A phenylalanine, set in a helical stretch among isoleucines and lysines, is the landmark of this site on a DUF952 domain-containing protein from Alphaproteobacteria. The binder is a nanobody, numbered sequentially along its chain rather than by an antibody scheme. All structures and binding outcomes here come from computation, and none has been measured.

Target: MKVHCNVVYRVFKKEEFEEFKNKELFSGNTLDKESGFIHLSTKKQIFGTITKYYLEEKDLKVVKFNTSDLKHKLKWEKSRDEDFFPHFYGILRFDWITEIL

Starting nanobody: QVQLQESGGGLVQAGGSLRLSCAASGTSSRVLWMGWYRQAPGKERELVASISEDGDTYYADSVKGRFTISRDNAKNTVYLQMNSLKPEDTAVYYCAVFVKVRELGIKIYFYWGQGTQVTVSS

Folding the sequences together gives this model.
Amino acid sequence: MKVHCNVVYRVFKKEEFEEFKNKELFSGNTLDKESGFIHLSTKKQIFGTITKYYLEEKDLKVVKFNTSDLKHKLKWEKSRDEDFFPHFYGILRFDWITEIL
Amino acid sequence: QVQLQESGGGLVQAGGSLRLSCAASGTSSRVLWMGWYRQAPGKERELVASISEDGDTYYADSVKGRFTISRDNAKNTVYLQMNSLKPEDTAVYYCAVFVKVRELGIKIYFYWGQGTQVTVSS
């Protein structure tokens, strides 16, 4: 179980990010809603996430969040490839963004 | 537009070594991530290794201890030293880069190469 990350990241398609910015809240895309949580990534997992799921997307936004803002709703769960991935069981707030890469 | 020039693939006997390289040209923007994925016939794409501009590396478990990724930021070039090659490493290896563009907001563009064949015979 990996629990020692201070930051997590989310990859957004352009349209998803603009909606997040306008509404100031993000409840997840289709995959997130089917899973029941918002999929996030560690810094080391970003390259793999984009190459696996976003190869045909050229206009992406990658944003950073502090795990302290996500609190107990952030869970580290085993997913693909035996790695633990950060899953957020809540709604992301735009003012939680600490950096846009 | 970013252009990727891959080299270093080929045929090698099991236990041998190859060094892949990939130079990114056509941009003065920051190259945030460089790396490699591979695809063998009938298999899904597999991340091999990646390296950030700060030097943070990631390796797939299947290549840990055998492959080493490095980059030369001045040349925007990524290298993959592949040692102790096995027949199961046979695949097309694709270079990919993620570039941060500062124009009118922050956007990340990714680019990938045409791939280079690596064949490991037993």

The model cannot place the starting nanobody reliably. Each variant is built on the current lead, initially this sequence, and compared with it.

The first variant pairs A96G with I106K in CDR3 and is predicted to be advantageous. A defined complex appears, with binder G96 grazing target F47 and binder K106 brushing target K61, I100 and L101. Such faint contacts do not explain the gain, and neither mutation can be credited alone. Both enter the current lead.

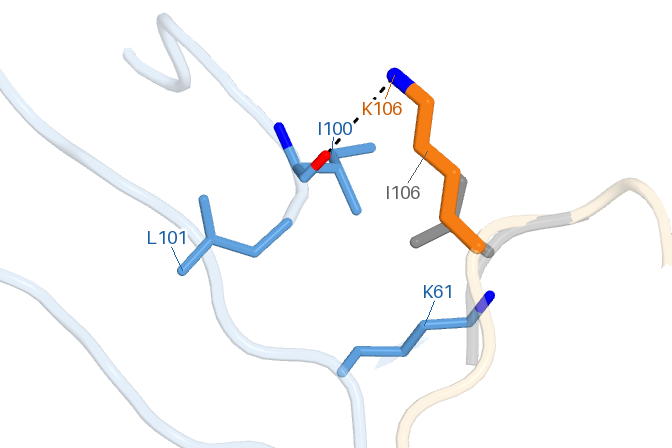
Binder I106K beside target K61, I100 and L101, with the old side chain gray, the new one orange and target residues blue. The close-ups each come from a single predicted structure, whose polar contacts are dashed; the text goes by what most predictions agree on, which may be fewer bonds.

S52K in CDR2 is much less likely to bind, by the model. The serine lies just within reach of target K43, and with lysine there the complex has no dependable arrangement. A long, positive side chain probably crowds or repels the target's own lysine. S52 stays.

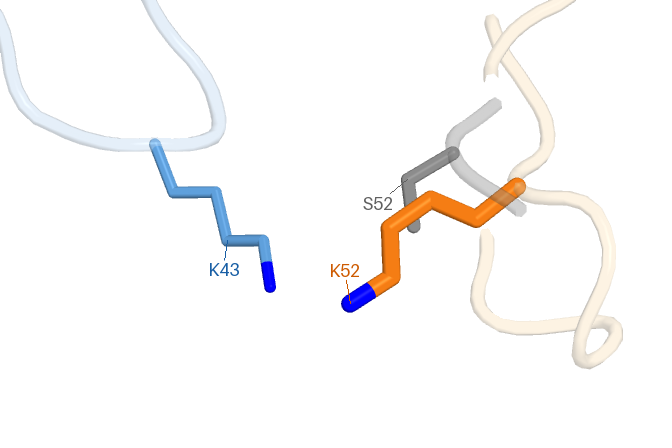
Binder S52K near target K43.

Y109R in CDR3 is computed to be favorable. The tyrosine rests against target K58 and D59, whereas the arginine forms a salt bridge with D59, a plausible source of the gain. Nearby, binder F110 trades target T51 for L60, and binder W112 reaches target F47, though binder F98 loses target I46. The current lead takes R109.

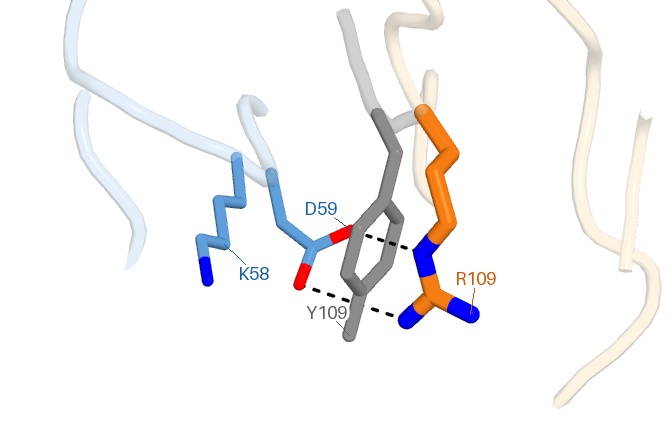
Binder Y109R with target K58 and D59.

F98W, also in CDR3, is expected to hurt badly. The phenylalanine nestles against target F47 and I50, but with tryptophan the model finds no convincing placement. This hydrophobic patch seems to need a close fit that the larger ring cannot provide, and F98 is retained.

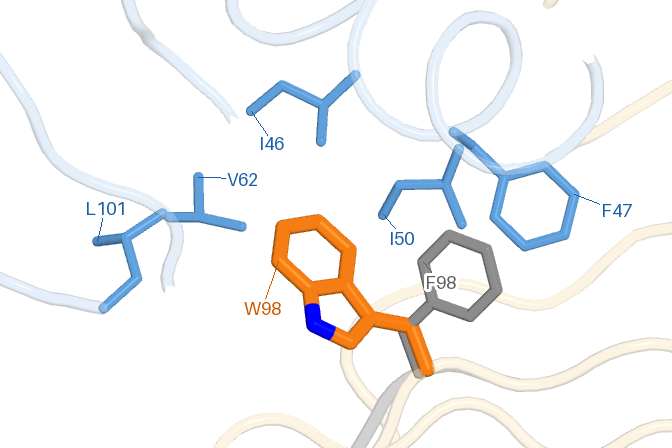
Binder F98W among target I46, F47, I50, V62 and L101.

I108A in CDR3 is predicted to be tolerated, with no clear change. The isoleucine leans on target V62 and L101 and makes a backbone hydrogen bond with target L60; alanine only skims target K58, L60 and L101. Binder F98 shifts from target F47 to V62 and binder W33 gains target K43, so rearrangement may compensate. The current lead keeps I108.

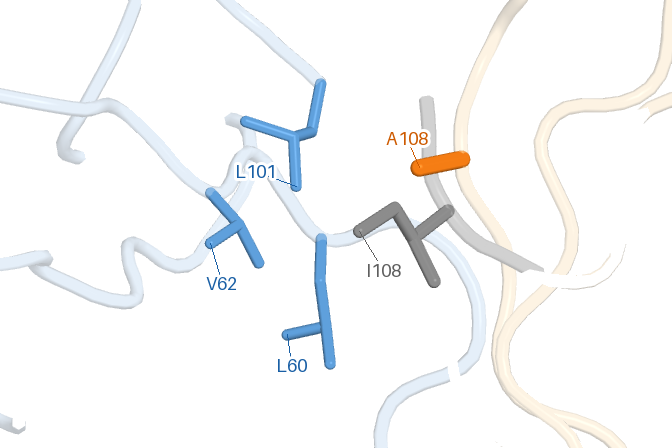
Binder I108A with target L60, V62 and L101.

Next door, K107W is computed to be neutral. The lysine touches target D59 but sits near the like charge of target K14. Tryptophan removes that repulsion and spreads over target K14, D59, L60 and K61, while binder W33 loses its hydrogen bond to the target K43 backbone and binder Y37 leaves target T51. Gains and losses may cancel, and the mutation is not adopted.

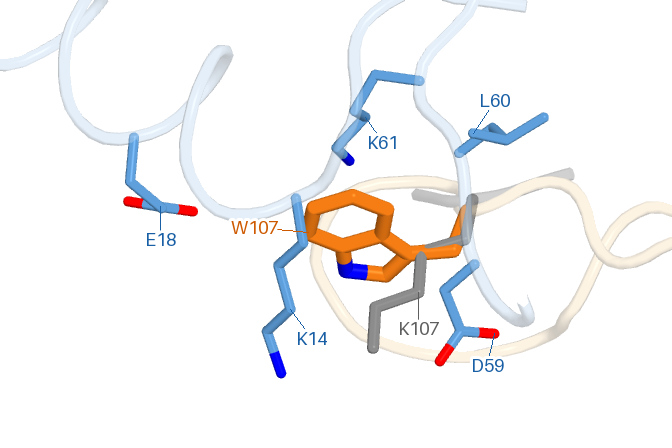
Binder K107W near target K14, E18, D59, L60 and K61.

The variant combining W33Y in CDR1 with R109Y is expected to be a weaker binder. Y33 preserves the hydrogen bond to the target K43 backbone and the contacts with I46 and F47, but misses L101. Y109 gives up the salt bridge to target D59 and lies against K58. New salt bridges, from binder D56 to target K43 and binder K107 to target D59, apparently do not make up the difference. Undoing the favorable arginine could account for the decline, so the effect of Y33 is unresolved. Both are dropped.

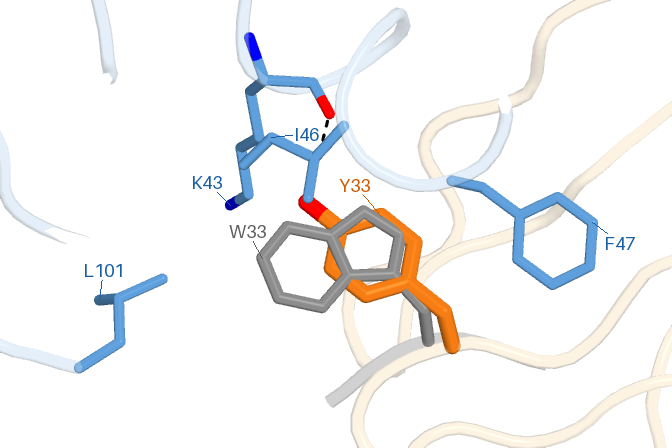
Binder W33Y with target K43, I46, F47 and L101.

Together, M34S in CDR1 and D56T in CDR2 are predicted to be tolerated, without benefit. Binder position 34 is marginal to target F47 either way. T56 touches target K43 as well as K44, which the aspartate already contacts, while binder Y58 loses target D83. The current lead is unchanged.

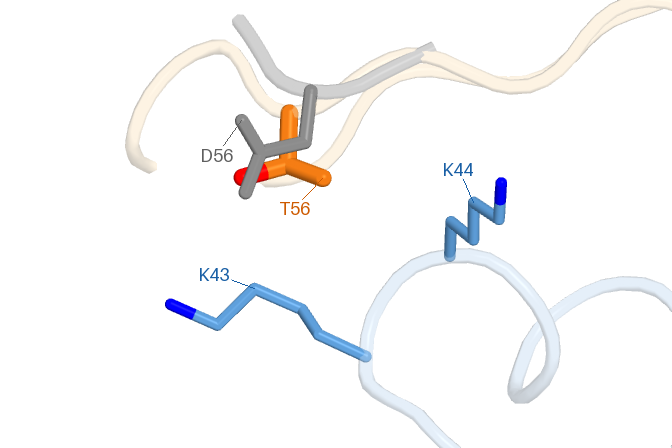
Binder D56T beside target K43 and K44.

S50P in CDR2 is computed to be unfavorable. Proline sits against target F47 as serine does, but binder W33 and R45 lose their hydrogen bonds to the target backbone at K43 and T51, and binder L47 parts from target G48. The rigid ring may distort the binder's strand and unsettle the surrounding face. Serine remains.

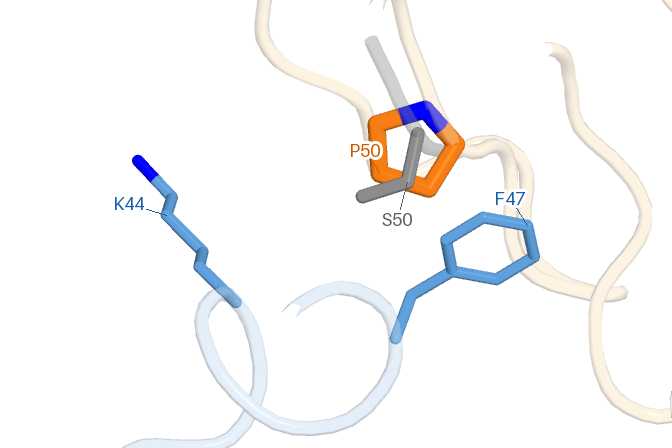
Binder S50P with target K44 and F47.

W33V with G35Y, both in CDR1, is predicted to be severely damaging. In the current lead, W33 covers target I46, F47 and L101 and hydrogen-bonds to the K43 backbone, while G35 lies at the fringe of target F47. The variant cannot be positioned with confidence. Lost tryptophan contacts, crowding by the tyrosine or both could be responsible, and neither mutation is kept.

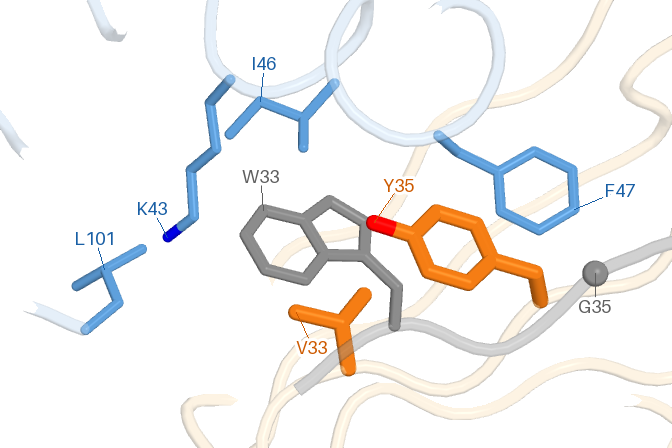
Binder W33V and G35Y with target K43, I46, F47 and L101.

The model rates M34L plus F98H as far less likely to bind. Binder M34 hardly meets target F47, whereas F98 lies against both F47 and I50, and no trustworthy complex survives their replacement. Polar histidine in a hydrophobic patch is the likelier cause, though leucine is not tested alone. The pair is set aside.

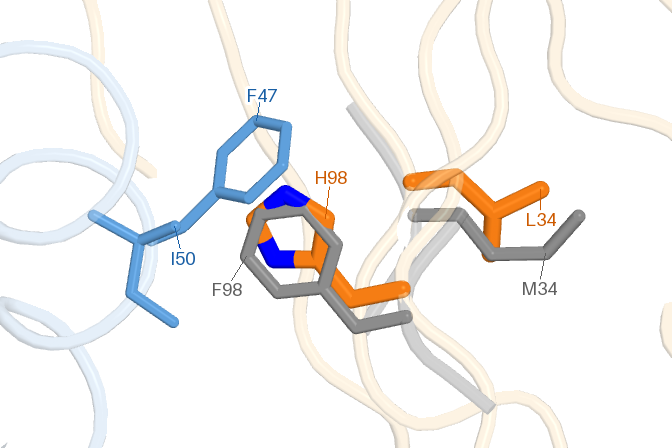
Binder F98H and M34L near target F47 and I50.

S50Q is expected to be a much weaker binder. The serine's contact with target F47 gives way to an uncertain placement of the whole nanobody. There is probably too little room beside that ring for glutamine, and S50 stays.

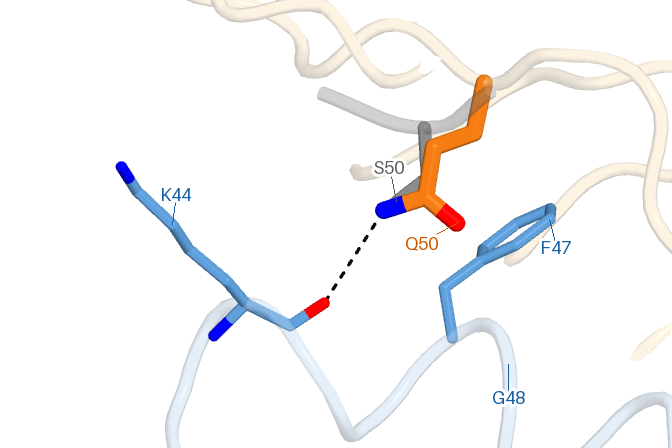
Binder S50Q with target K44, F47 and G48.

K100R in CDR3 is expected to help. Both side chains rest on target L101, so the visible changes lie farther along the loop. Binder K106 settles against target L101, binder K107 forms a salt bridge with target D59, and binder F110 gains a backbone hydrogen bond with target K58. Arginine may seat the loop better, and it joins the current lead.

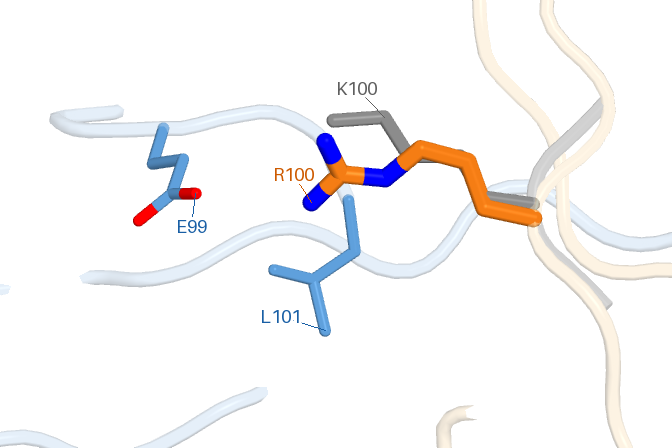
Binder K100R near target E99 and L101.

E53D in CDR2 is more likely to bind, by the model. The glutamate has no lasting target contact, but the aspartate forms a salt bridge with target K43. Binder W33 also gains target K43, and binder Y58 reaches target Q45. The shorter side chain seems to hold the same charge in a more useful place. D53 is carried forward.

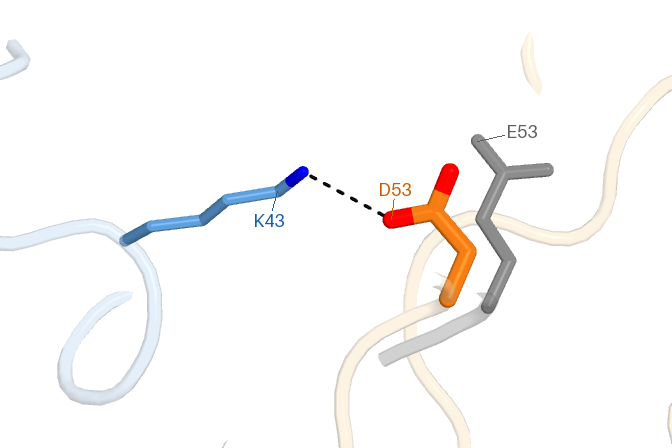
Binder E53D beside target K43.

S50A is predicted to be damaging. Alanine still meets target F47 and binder W112 gains target T51, but binder D56 loses target K44 and binder Y58 loses target Q45. With proline and glutamine also disfavored, small size alone appears insufficient. The serine hydroxyl may help organize CDR2, although it shows no hydrogen bond to the target. The current lead keeps serine.

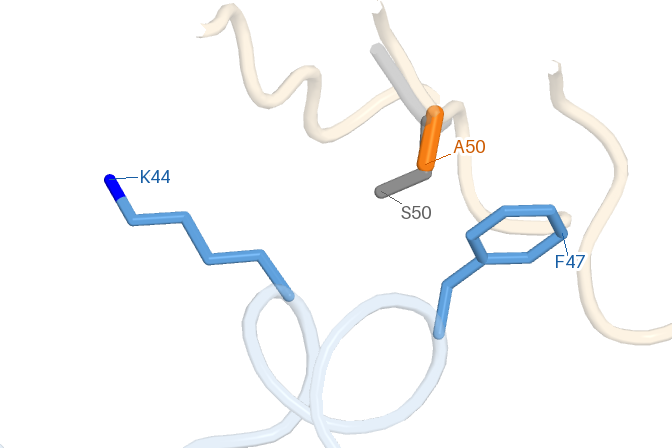
Binder S50A with target K44 and F47.

F110V in CDR3 is computed to be strongly favorable. The phenylalanine touches target I50, E57, K58, D59 and L60, yet valine keeps only the backbone hydrogen bond with K58. Elsewhere, binder W112 gains target T51 and a hydrogen bond to the target L55 backbone, and binder R102 bonds to the target L101 backbone, while binder K106 and R109 lose some packing. The bulky ring may have prevented its neighbors from seating well, and valine also suits an extended backbone. This variant becomes the current lead.

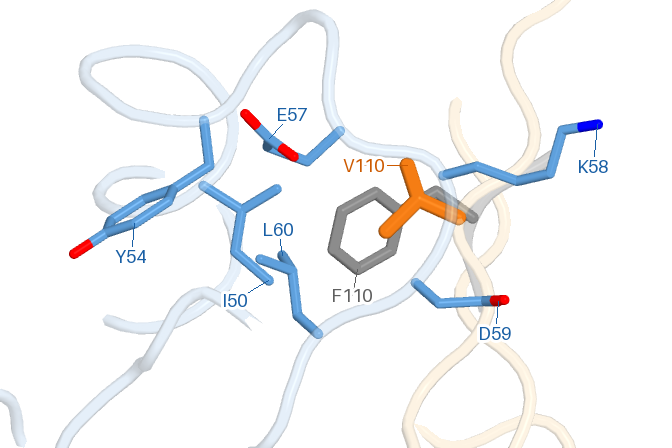
Binder F110V among target I50, Y54, E57, K58, D59 and L60.

The best design carries E53D, A96G, K100R, I106K, Y109R and F110V. It has a confidently modelled interface and is predicted to be far more likely to bind than the starting nanobody.

Final nanobody: QVQLQESGGGLVQAGGSLRLSCAASGTSSRVLWMGWYRQAPGKERELVASISDDGDTYYADSVKGRFTISRDNAKNTVYLQMNSLKPEDTAVYYCGVFVRVRELGKKIRVYWGQGTQVTVSS

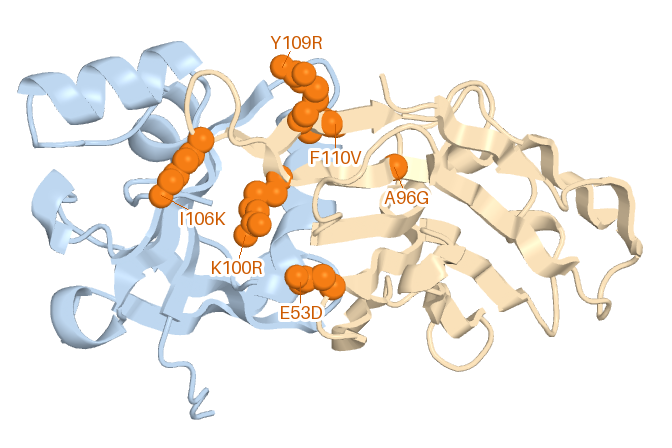
The whole final complex, with the target pale blue, the binder pale orange and side chains that differ from the start as orange spheres.

The predictions favor a closely fitted hydrophobic surface around target F47, built from binder W33, L47, F98 and W112, with serine at binder position 50. Binder Y37, R45 and W112 extend the interface over target T51 and L55. On one flank, target K43 and K44 pair with aspartates at binder positions 53, 54 and 56. On the other, target D59 pairs with binder R109 and K107, while binder positions 108 and 110 make backbone hydrogen bonds to target L60 and K58. Arginine is preferred to lysine at binder position 100, and compact valine to phenylalanine at 110. Binder positions 107 and 108 are more forgiving.

The models argue against lysine at binder position 52, tryptophan at 98, and proline, glutamine or alanine at 50. Evidence from paired mutations also cautions against histidine at 98 and against shrinking W33 while enlarging G35. Larger side chains and extra contacts are no reliable guide here, where the predictions favor a close fit around target F47 and complementary charges on either side.